Nanobody mutations against a STAS domain-containing protein

Target, a STAS domain-containing protein: MTTHQPQPAAPGPLPVIAPHGDFDEDTLPPLEAQVREAVNAHGGLILDAANITFGDSTFLRLIMTTHQEADLRIAAPSPAITRLISIVGADQVLNIHPTVEAARSA

Starting nanobody, numbered sequentially: QVQLVETGGGLVQPGGSLRLSCTASGFTISDFKMRWVRQAPGKGLEWLSGIAARSGYTTYADSVKGRFTISRDNAKNTLYLQMNSLQPDDTAVYFCAAFGVIDDSGGDGFEILNYWGQGTQVTVSS

The two are predicted to dock like this:
Amino acid sequence: MTTHQPQPAAPGPLPVIAPHGDFDEDTLPPLEAQVREAVNAHGGLILDAANITFGDSTFLRLIMTTHQEADLRIAAPSPAITRLISIVGADQVLNIHPTVEAARSA
Amino acid sequence: QVQLVETGGGLVQPGGSLRLSCTASGFTISDFKMRWVRQAPGKGLEWLSGIAARSGYTTYADSVKGRFTISRDNAKNTLYLQMNSLQPDDTAVYFCAAFGVIDDSGGDGFEILNYWGQGTQVTVSS
């Protein structure tokens, strides 16, 4: 991004992205594209993590950089994703909610 | 050496206004997600507002939406919080915080950076 002009946030709720399965460097690109589109169009997203069964360091980097650059809310993370977030101390900085509905009203 | 310094706190009557400033050194604030957080006496931390890295997209807690405005001046490396219609339950220590992610070595790893200021006291008293 060589030039940035602020735009008003789009009205309405943040989009929900609900990926399934394992995410690593080979499987991440479609999710990354969805996340980038949501950030560009809405300033953020709700990530429904209930069906994410695995995430490696490339997945975690996407989460952290998205949180840095946008309004990222994480809903219903699986035990595996909860542990991943906790290992790096990110549970104290990320917006984590038990359900999608809770994330909407945050 | 990284530092965040909040200024602009003080005593104000209910209904009044204050503008808080947070001047950063050692990093560029537009590369970081900047936030305002407060802690009322005897209570935990309450997130208030954030401004995203680069794009500058802003978010607000429901408790302050419409009364508080976050902004940044990249040329002065300074974050602001304009607080209007202040009430006694806004009494707290107000903190500026910065969140960022950097690569450790050529993009294979990364490091989370989470910096805090010392806080500035805001007291709203009738």
């Amino acid at each position: 991004m060589t030039t940035h002009q602020p735009q008003p946030a789009a009205p309405g709720p943040l989009p929900v992205i609900a990926p399934h399965g394992d995410f690593d460097e080979d499987t991440l690109p479609p999710l990354e594209a969805q996340v980038r589109e949501a950030v560009n169009a809405h300033g953020g997203l709700i990530l429904d993590a209930a069906n994410i069964t695995f995430g490696d360091s490339t997945f975690l980097r996407l989460i952290m950089t998205t949180h840095q650059e946008a309004d990222l809310r994480i809903a219903a993370p699986s035990p595996a994703i909860t542990r991943l977030i906790s290992i790096v101390g990110a549970d104290q900085v990320l917006n984590i909610h038990p359900t999608v509905e809770a994330a909407r009203s945050a | 050496q990284v530092q965040l310094v909040e200024t602009g706190g003080g005593l104000v009557q209910p209904g009044g206004s204050l503008r808080l400033s947070c001047t950063a050194s050692g990093f560029t604030i537009s590369d970081f997600k900047m936030r305002w957080v407060r802690q009322a006496p005897g209570k935990g931390l309450e997130w208030l507002s954030g401004i995203a890295a680069r794009s500058g997209y802003t978010t607000y807690a429901d408790s302050v939406k419409g009364r508080f405005t976050i902004s940044r001046d990249n040329a002065k490396n300074t974050l602001y919080l304009q607080m209007n219609s202040l009430q006694p339950d806004d009494t707290a220590v107000y903190f500026c915080a910065a969140f960022g992610v950097i690569d450790d070595s050529g993009g294979d790893g990364f490091e989370i950076l989470n910096y805090w200021g010392q806080g500035t006291q805001v007291t709203v008293s009738s």

Every structure and effect described here is predicted, and none comes from a binding measurement.

What does D103->L do in the binder's CDR3, where the aspartate forms a salt bridge with target R61? The mutation is predicted to be neutral, so the starting nanobody remains the working design. In a different pose, leucine rests against target M64 and T65, perhaps offsetting the lost bridge.

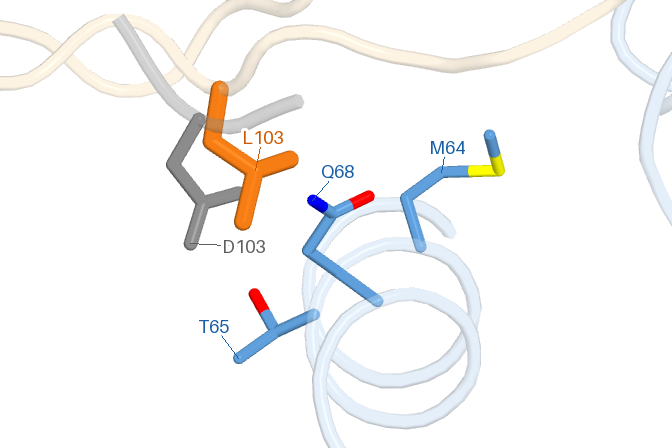
D103->L near target M64, T65 and Q68, with the old side chain overlaid in gray, the new in orange and the target in blue. Only one of the repeated predictions is pictured each time, with dashes for its possible hydrogen bonds; only those that persist from model to model count as bonds in the text.

What about D31->E, V101->L and D103->G together? Binder D31 and V101 make backbone hydrogen bonds to target Q68, V101 touches target M64 and T65, and D103 pairs with target R61. This mutant is expected to be a weaker binder. It has no reliable pose to explain why.

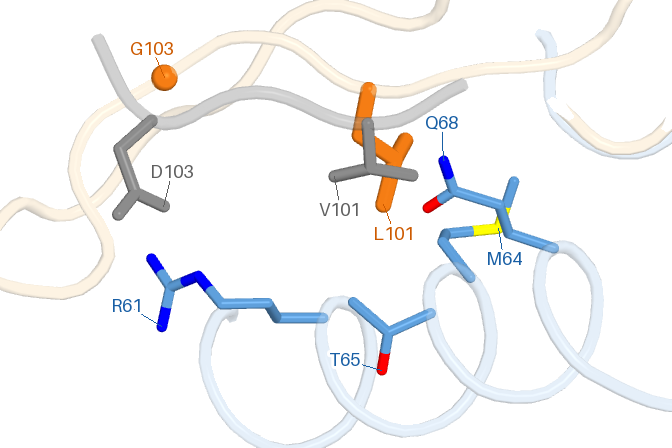
V101->L and D103->G near target R61, M64, T65 and Q68.

How do F99->W and V101->I fare? The phenylalanine lies against target M64, H67, Q68 and V93, and the valine against M64 and T65. The pair is predicted to be very harmful. Its placement is uncertain, but the larger side chains may crowd the target helix.

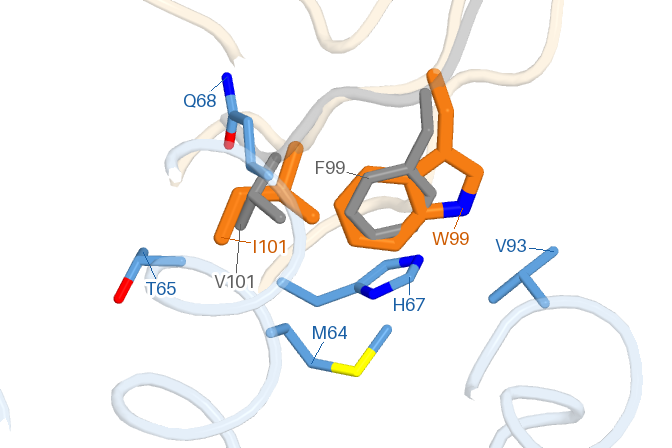
F99->W and V101->I near target M64, H67, Q68 and V93.

What happens with Y57->Q in CDR2, where tyrosine touches target G43 and D71? The change is predicted to be harmless, but is not kept. Glutamine retains G43 and loses D71, while binder F110 gains target M64, possibly compensating.

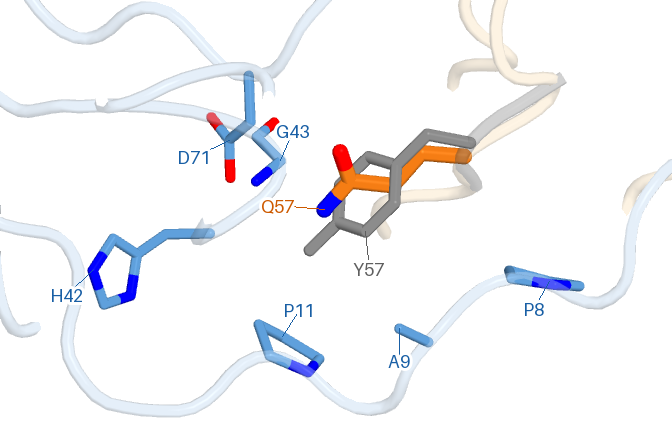
Y57->Q near target G43 and D71.

What do A52->L and S55->D do, given that alanine contacts target E69 and serine just grazes it? They are expected to hurt greatly. No dependable pose emerges, though leucine may be too bulky and aspartate may repel E69.

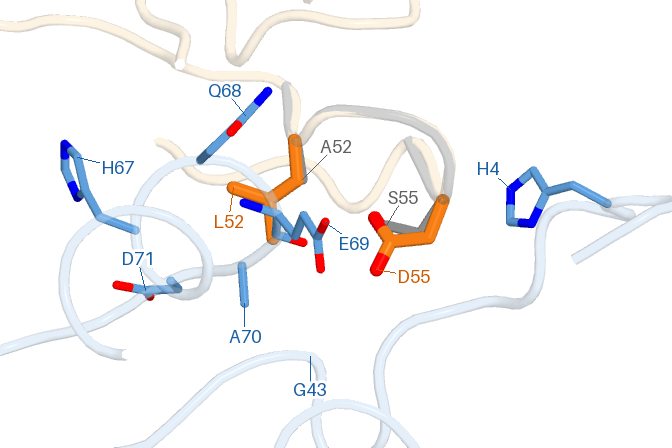
A52->L and S55->D, overlaid on the earlier pose, near target E69 and A70.

What if R54->H replaces the arginine that forms a salt bridge with target E69? Predicted binding is about unchanged, and arginine stays. Histidine leans on E69 without the bridge, suggesting that the charge pairing is dispensable.

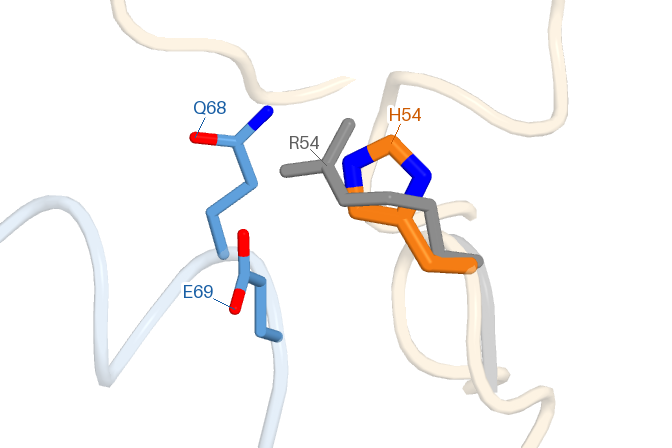
R54->H near target Q68 and E69.

How do K33->H, V101->W and N114->F act together? The lysine hydrogen-bonds to the backbone of target H67 and A70, the valine meets target M64, T65 and Q68, and the asparagine brushes target V93. The mutant is predicted to bind far more weakly. Its contacts are uncertain, but histidine may lack lysine's reach, or the new aromatic rings may not fit.

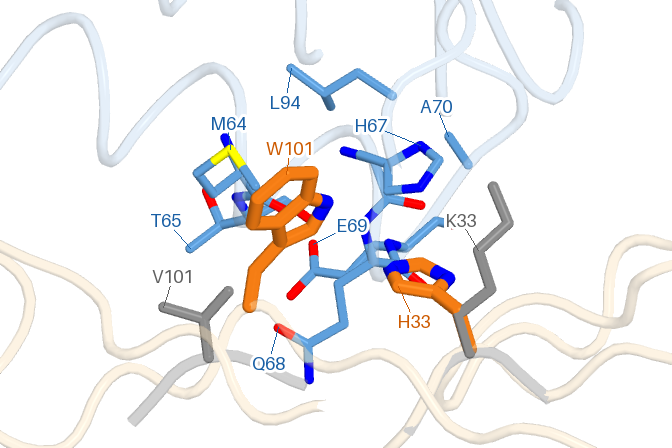
K33->H and V101->W, overlaid on the earlier pose, near target M64, H67 and A70.

What does R54->Y do at the salt bridge with target E69? This mutant is expected to be a stronger binder and becomes the working design. Tyrosine lies against E69, while binder V101 and F110 add contact with target Q68 and M64, respectively. Since histidine is predicted to be neutral, tyrosine's larger ring may be what seats the binder better.

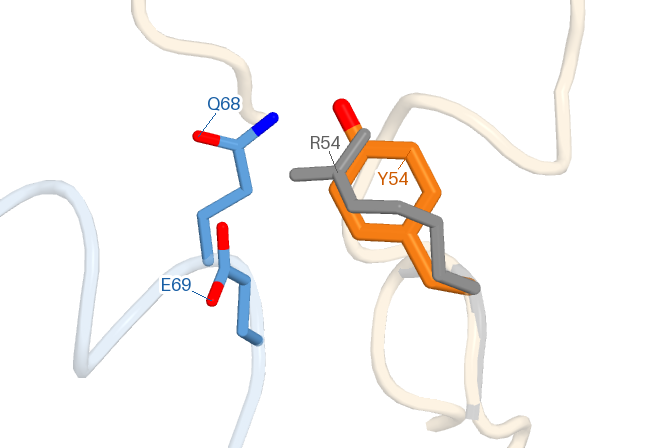
R54->Y near target Q68 and E69.

What follows from F99->I, at the ring touching target M64, H67, Q68 and V93? It is predicted to be deleterious. Isoleucine keeps H67 and V93 but loses M64 and Q68, suggesting that breadth matters here as well as hydrophobicity.

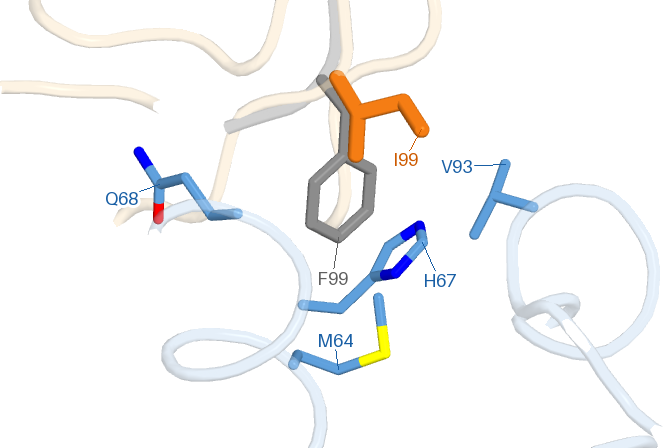
F99->I near target M64, H67, Q68 and V93.

What about A52->V with Y57->M? The alanine touches target E69, while the tyrosine now touches target A9, G43 and D71 and hydrogen-bonds to the H42 backbone. Predicted to bind much more tightly, this mutant becomes the working design. Valine reaches target A70 as well as E69, and methionine keeps only G43. Valine may fill a small gap, though neither mutation is tested alone.

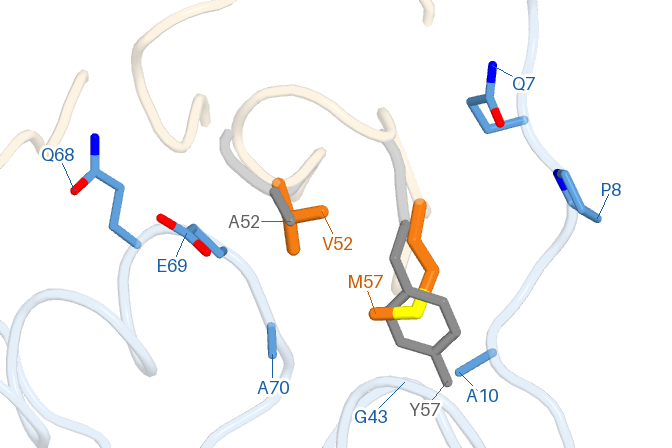
A52->V and Y57->M near target G43, E69 and A70.

How do A53->R and G109->L fare, where the original backbones hydrogen-bond to target Q68 and R61, respectively? A much weaker binder is expected. The pose is unresolved, but these close backbone approaches may require small residues.

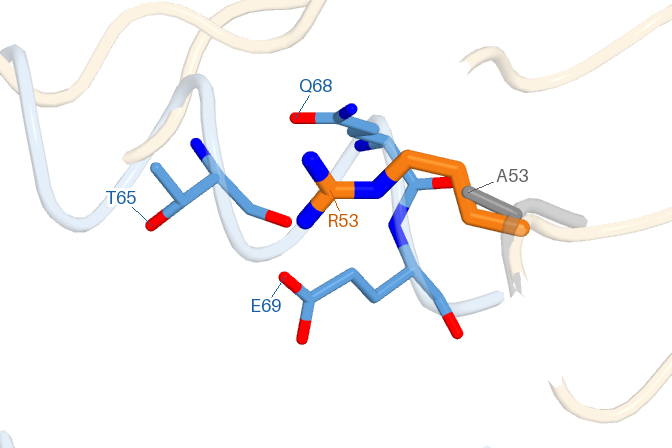
A53->R, overlaid on the earlier pose, near target T65, Q68 and E69.

What happens with F99->E and D104->L? The phenylalanine spans target M64, H67, Q68 and V93, while the aspartate has no lasting contact. The pair is expected to hurt. Glutamate hydrogen-bonds to H67 and touches V93, leucine finds no partner, and binder V101 loses its packing against target T65 and Q68. The new bond apparently cannot replace the ring.

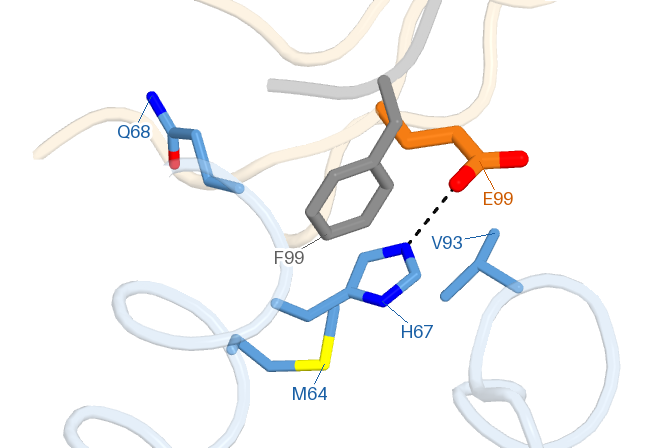
F99->E near target M64, H67, Q68 and V93.

What do S55->R, D103->Y and G109->P do? The serine has no stable partner, while the aspartate and the glycine backbone both hold target R61. Together they are predicted to be strongly deleterious. The pose shifts, arginine grazes target N40, and tyrosine and proline merely rest against R61, tyrosine also meeting T65. Binder I112 gains target V88 and A90, but V101 loses target T65 and Q68. The lost polar bonds to R61 and Q68 probably outweigh the new contacts.

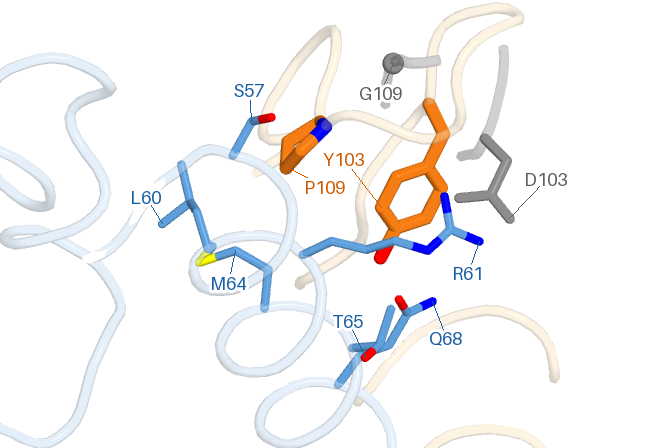
D103->Y and G109->P near target R61 and T65.

How about M57->Q, where methionine touches target G43? The mutant is predicted to bind more weakly. In a shifted pose, glutamine keeps that contact and adds a hydrogen bond to the G43 backbone. The contacts do not explain the loss, though stripping water from an amide may be costly.

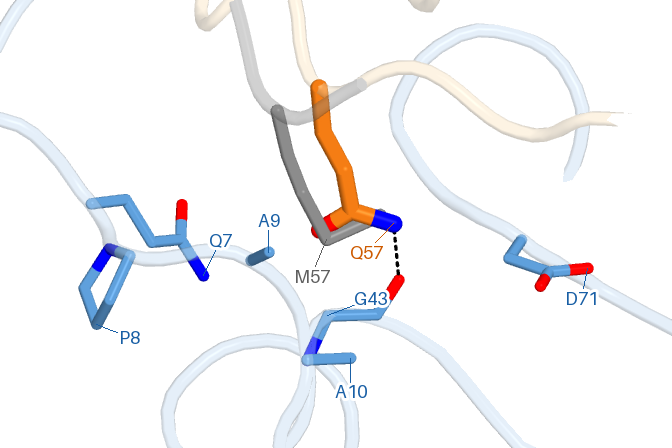
M57->Q near target G43 and D71.

What is the effect of F99->N with G109->Q? The phenylalanine covers target M64, H67, Q68 and V93, and the glycine backbone hydrogen-bonds to target R61. These mutations are expected to hurt severely. Asparagine retains only V93, glutamine scarcely reaches R61, and binder V101 no longer nestles against target T65 and Q68. A small polar side chain probably cannot cover this helix face, although the lost bond to R61 may also contribute.

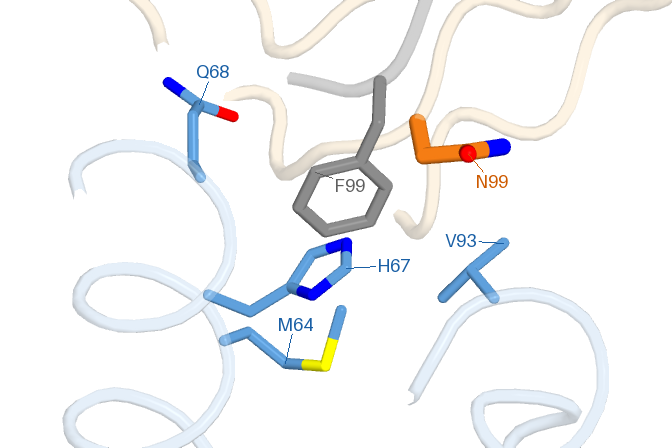
F99->N near target M64, H67, Q68 and V93.

What comes of Y54->R, S55->T and M57->Y? The tyrosine touches target E69, the methionine touches target G43, and the serine is free. The combination is predicted to be harmful. Arginine restores the E69 salt bridge, threonine brushes E69, and the new tyrosine reaches target P11, G43 and D71. Undoing earlier retained mutations may be responsible, but the added contacts give no clear reason.

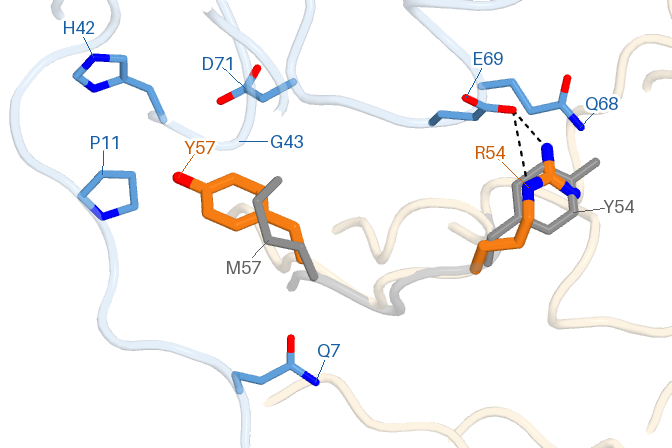
Y54->R and M57->Y near target P11, G43, E69 and D71.

How do G106->D, D108->S and N114->D fare in CDR3? The glycine has no persistent contact, the aspartate now only skims target R61, and the asparagine rests against target V93. The combination is predicted to be beneficial, and this mutant becomes the working design. The pose shifts, binder D114 stays against V93, neither D106 nor S108 holds the target steadily, and binder G109 loses its hydrogen bond to R61. These contacts do not account for the gain, which may reflect a change in loop shape and cannot be assigned to any single mutation.

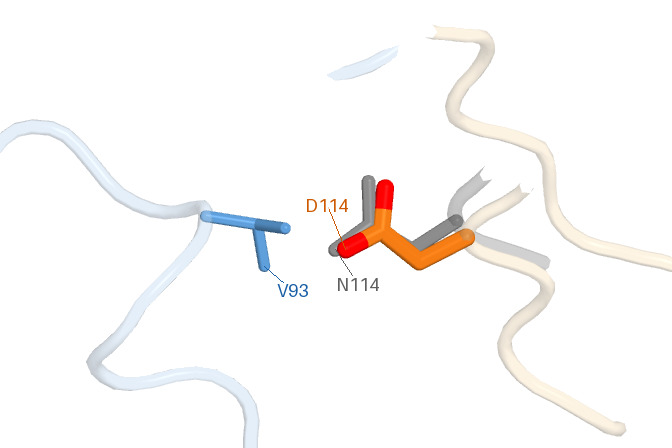
N114->D near target V93.

What happens with F32->I, R35->K and D103->E? The phenylalanine has no regular partner on the target, the arginine grazes target V93, and the aspartate forms a salt bridge with target R61. This mutant is expected to be a far weaker binder. Without a reliable pose the cause is unclear, but even changes that preserve charge or hydrophobicity may disturb how the loops sit.

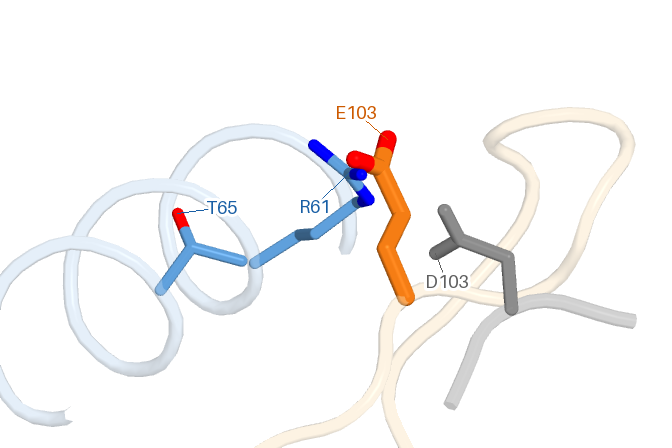
D103->E, overlaid on the earlier pose, near target R61 and T65.

The best design overall carries A52->V, R54->Y, Y57->M, G106->D, D108->S and N114->D. It is predicted to bind much more tightly than the starting nanobody, with a confidently modelled interface.

Final nanobody: QVQLVETGGGLVQPGGSLRLSCTASGFTISDFKMRWVRQAPGKGLEWLSGIVAYSGMTTYADSVKGRFTISRDNAKNTLYLQMNSLQPDDTAVYFCAAFGVIDDSDGSGFEILDYWGQGTQVTVSS

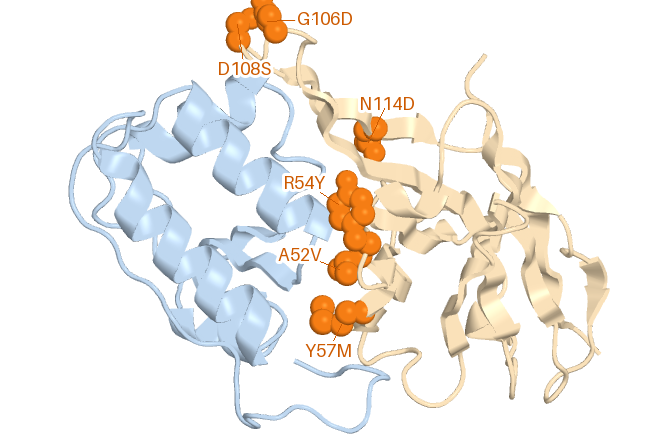
The whole final complex, with the target in pale blue, the binder in pale orange and the side chains that differ from the start as orange spheres.

The predictions favor a binder that fits closely along the target helix from L60 to E69. At its center, binder position 99 prefers phenylalanine, whose ring spans target M64, H67, Q68 and V93. A compact valine at binder position 101 sits beside it, and the hydrophobic F110 and I112 extend the contact to target L60 and V88. Polar anchors surround this patch: the long side chain of binder K33 reaches the backbone of target H67 and A70, and the backbones of binder D31, A53 and V101 hydrogen-bond to target Q68. Binder D103 pairs with target R61, although leucine is tolerated there in a different pose.

In CDR2, the predictions favor tyrosine at position 54 over an arginine salt bridge to target E69, along with valine at 52 and methionine at 57 as a pair. In CDR3, D106, S108 and D114 are supported only as a group. The predictions argue against replacing binder F99 and against swapping M57 for glutamine. Less certainly, because those mutations come in combinations, they also disfavor replacing binder K33, placing leucine at 52, or enlarging the residues at 53, 101 and 109. Across these mutants, a well-fitting shape appears to count for more than an extra hydrogen bond or salt bridge.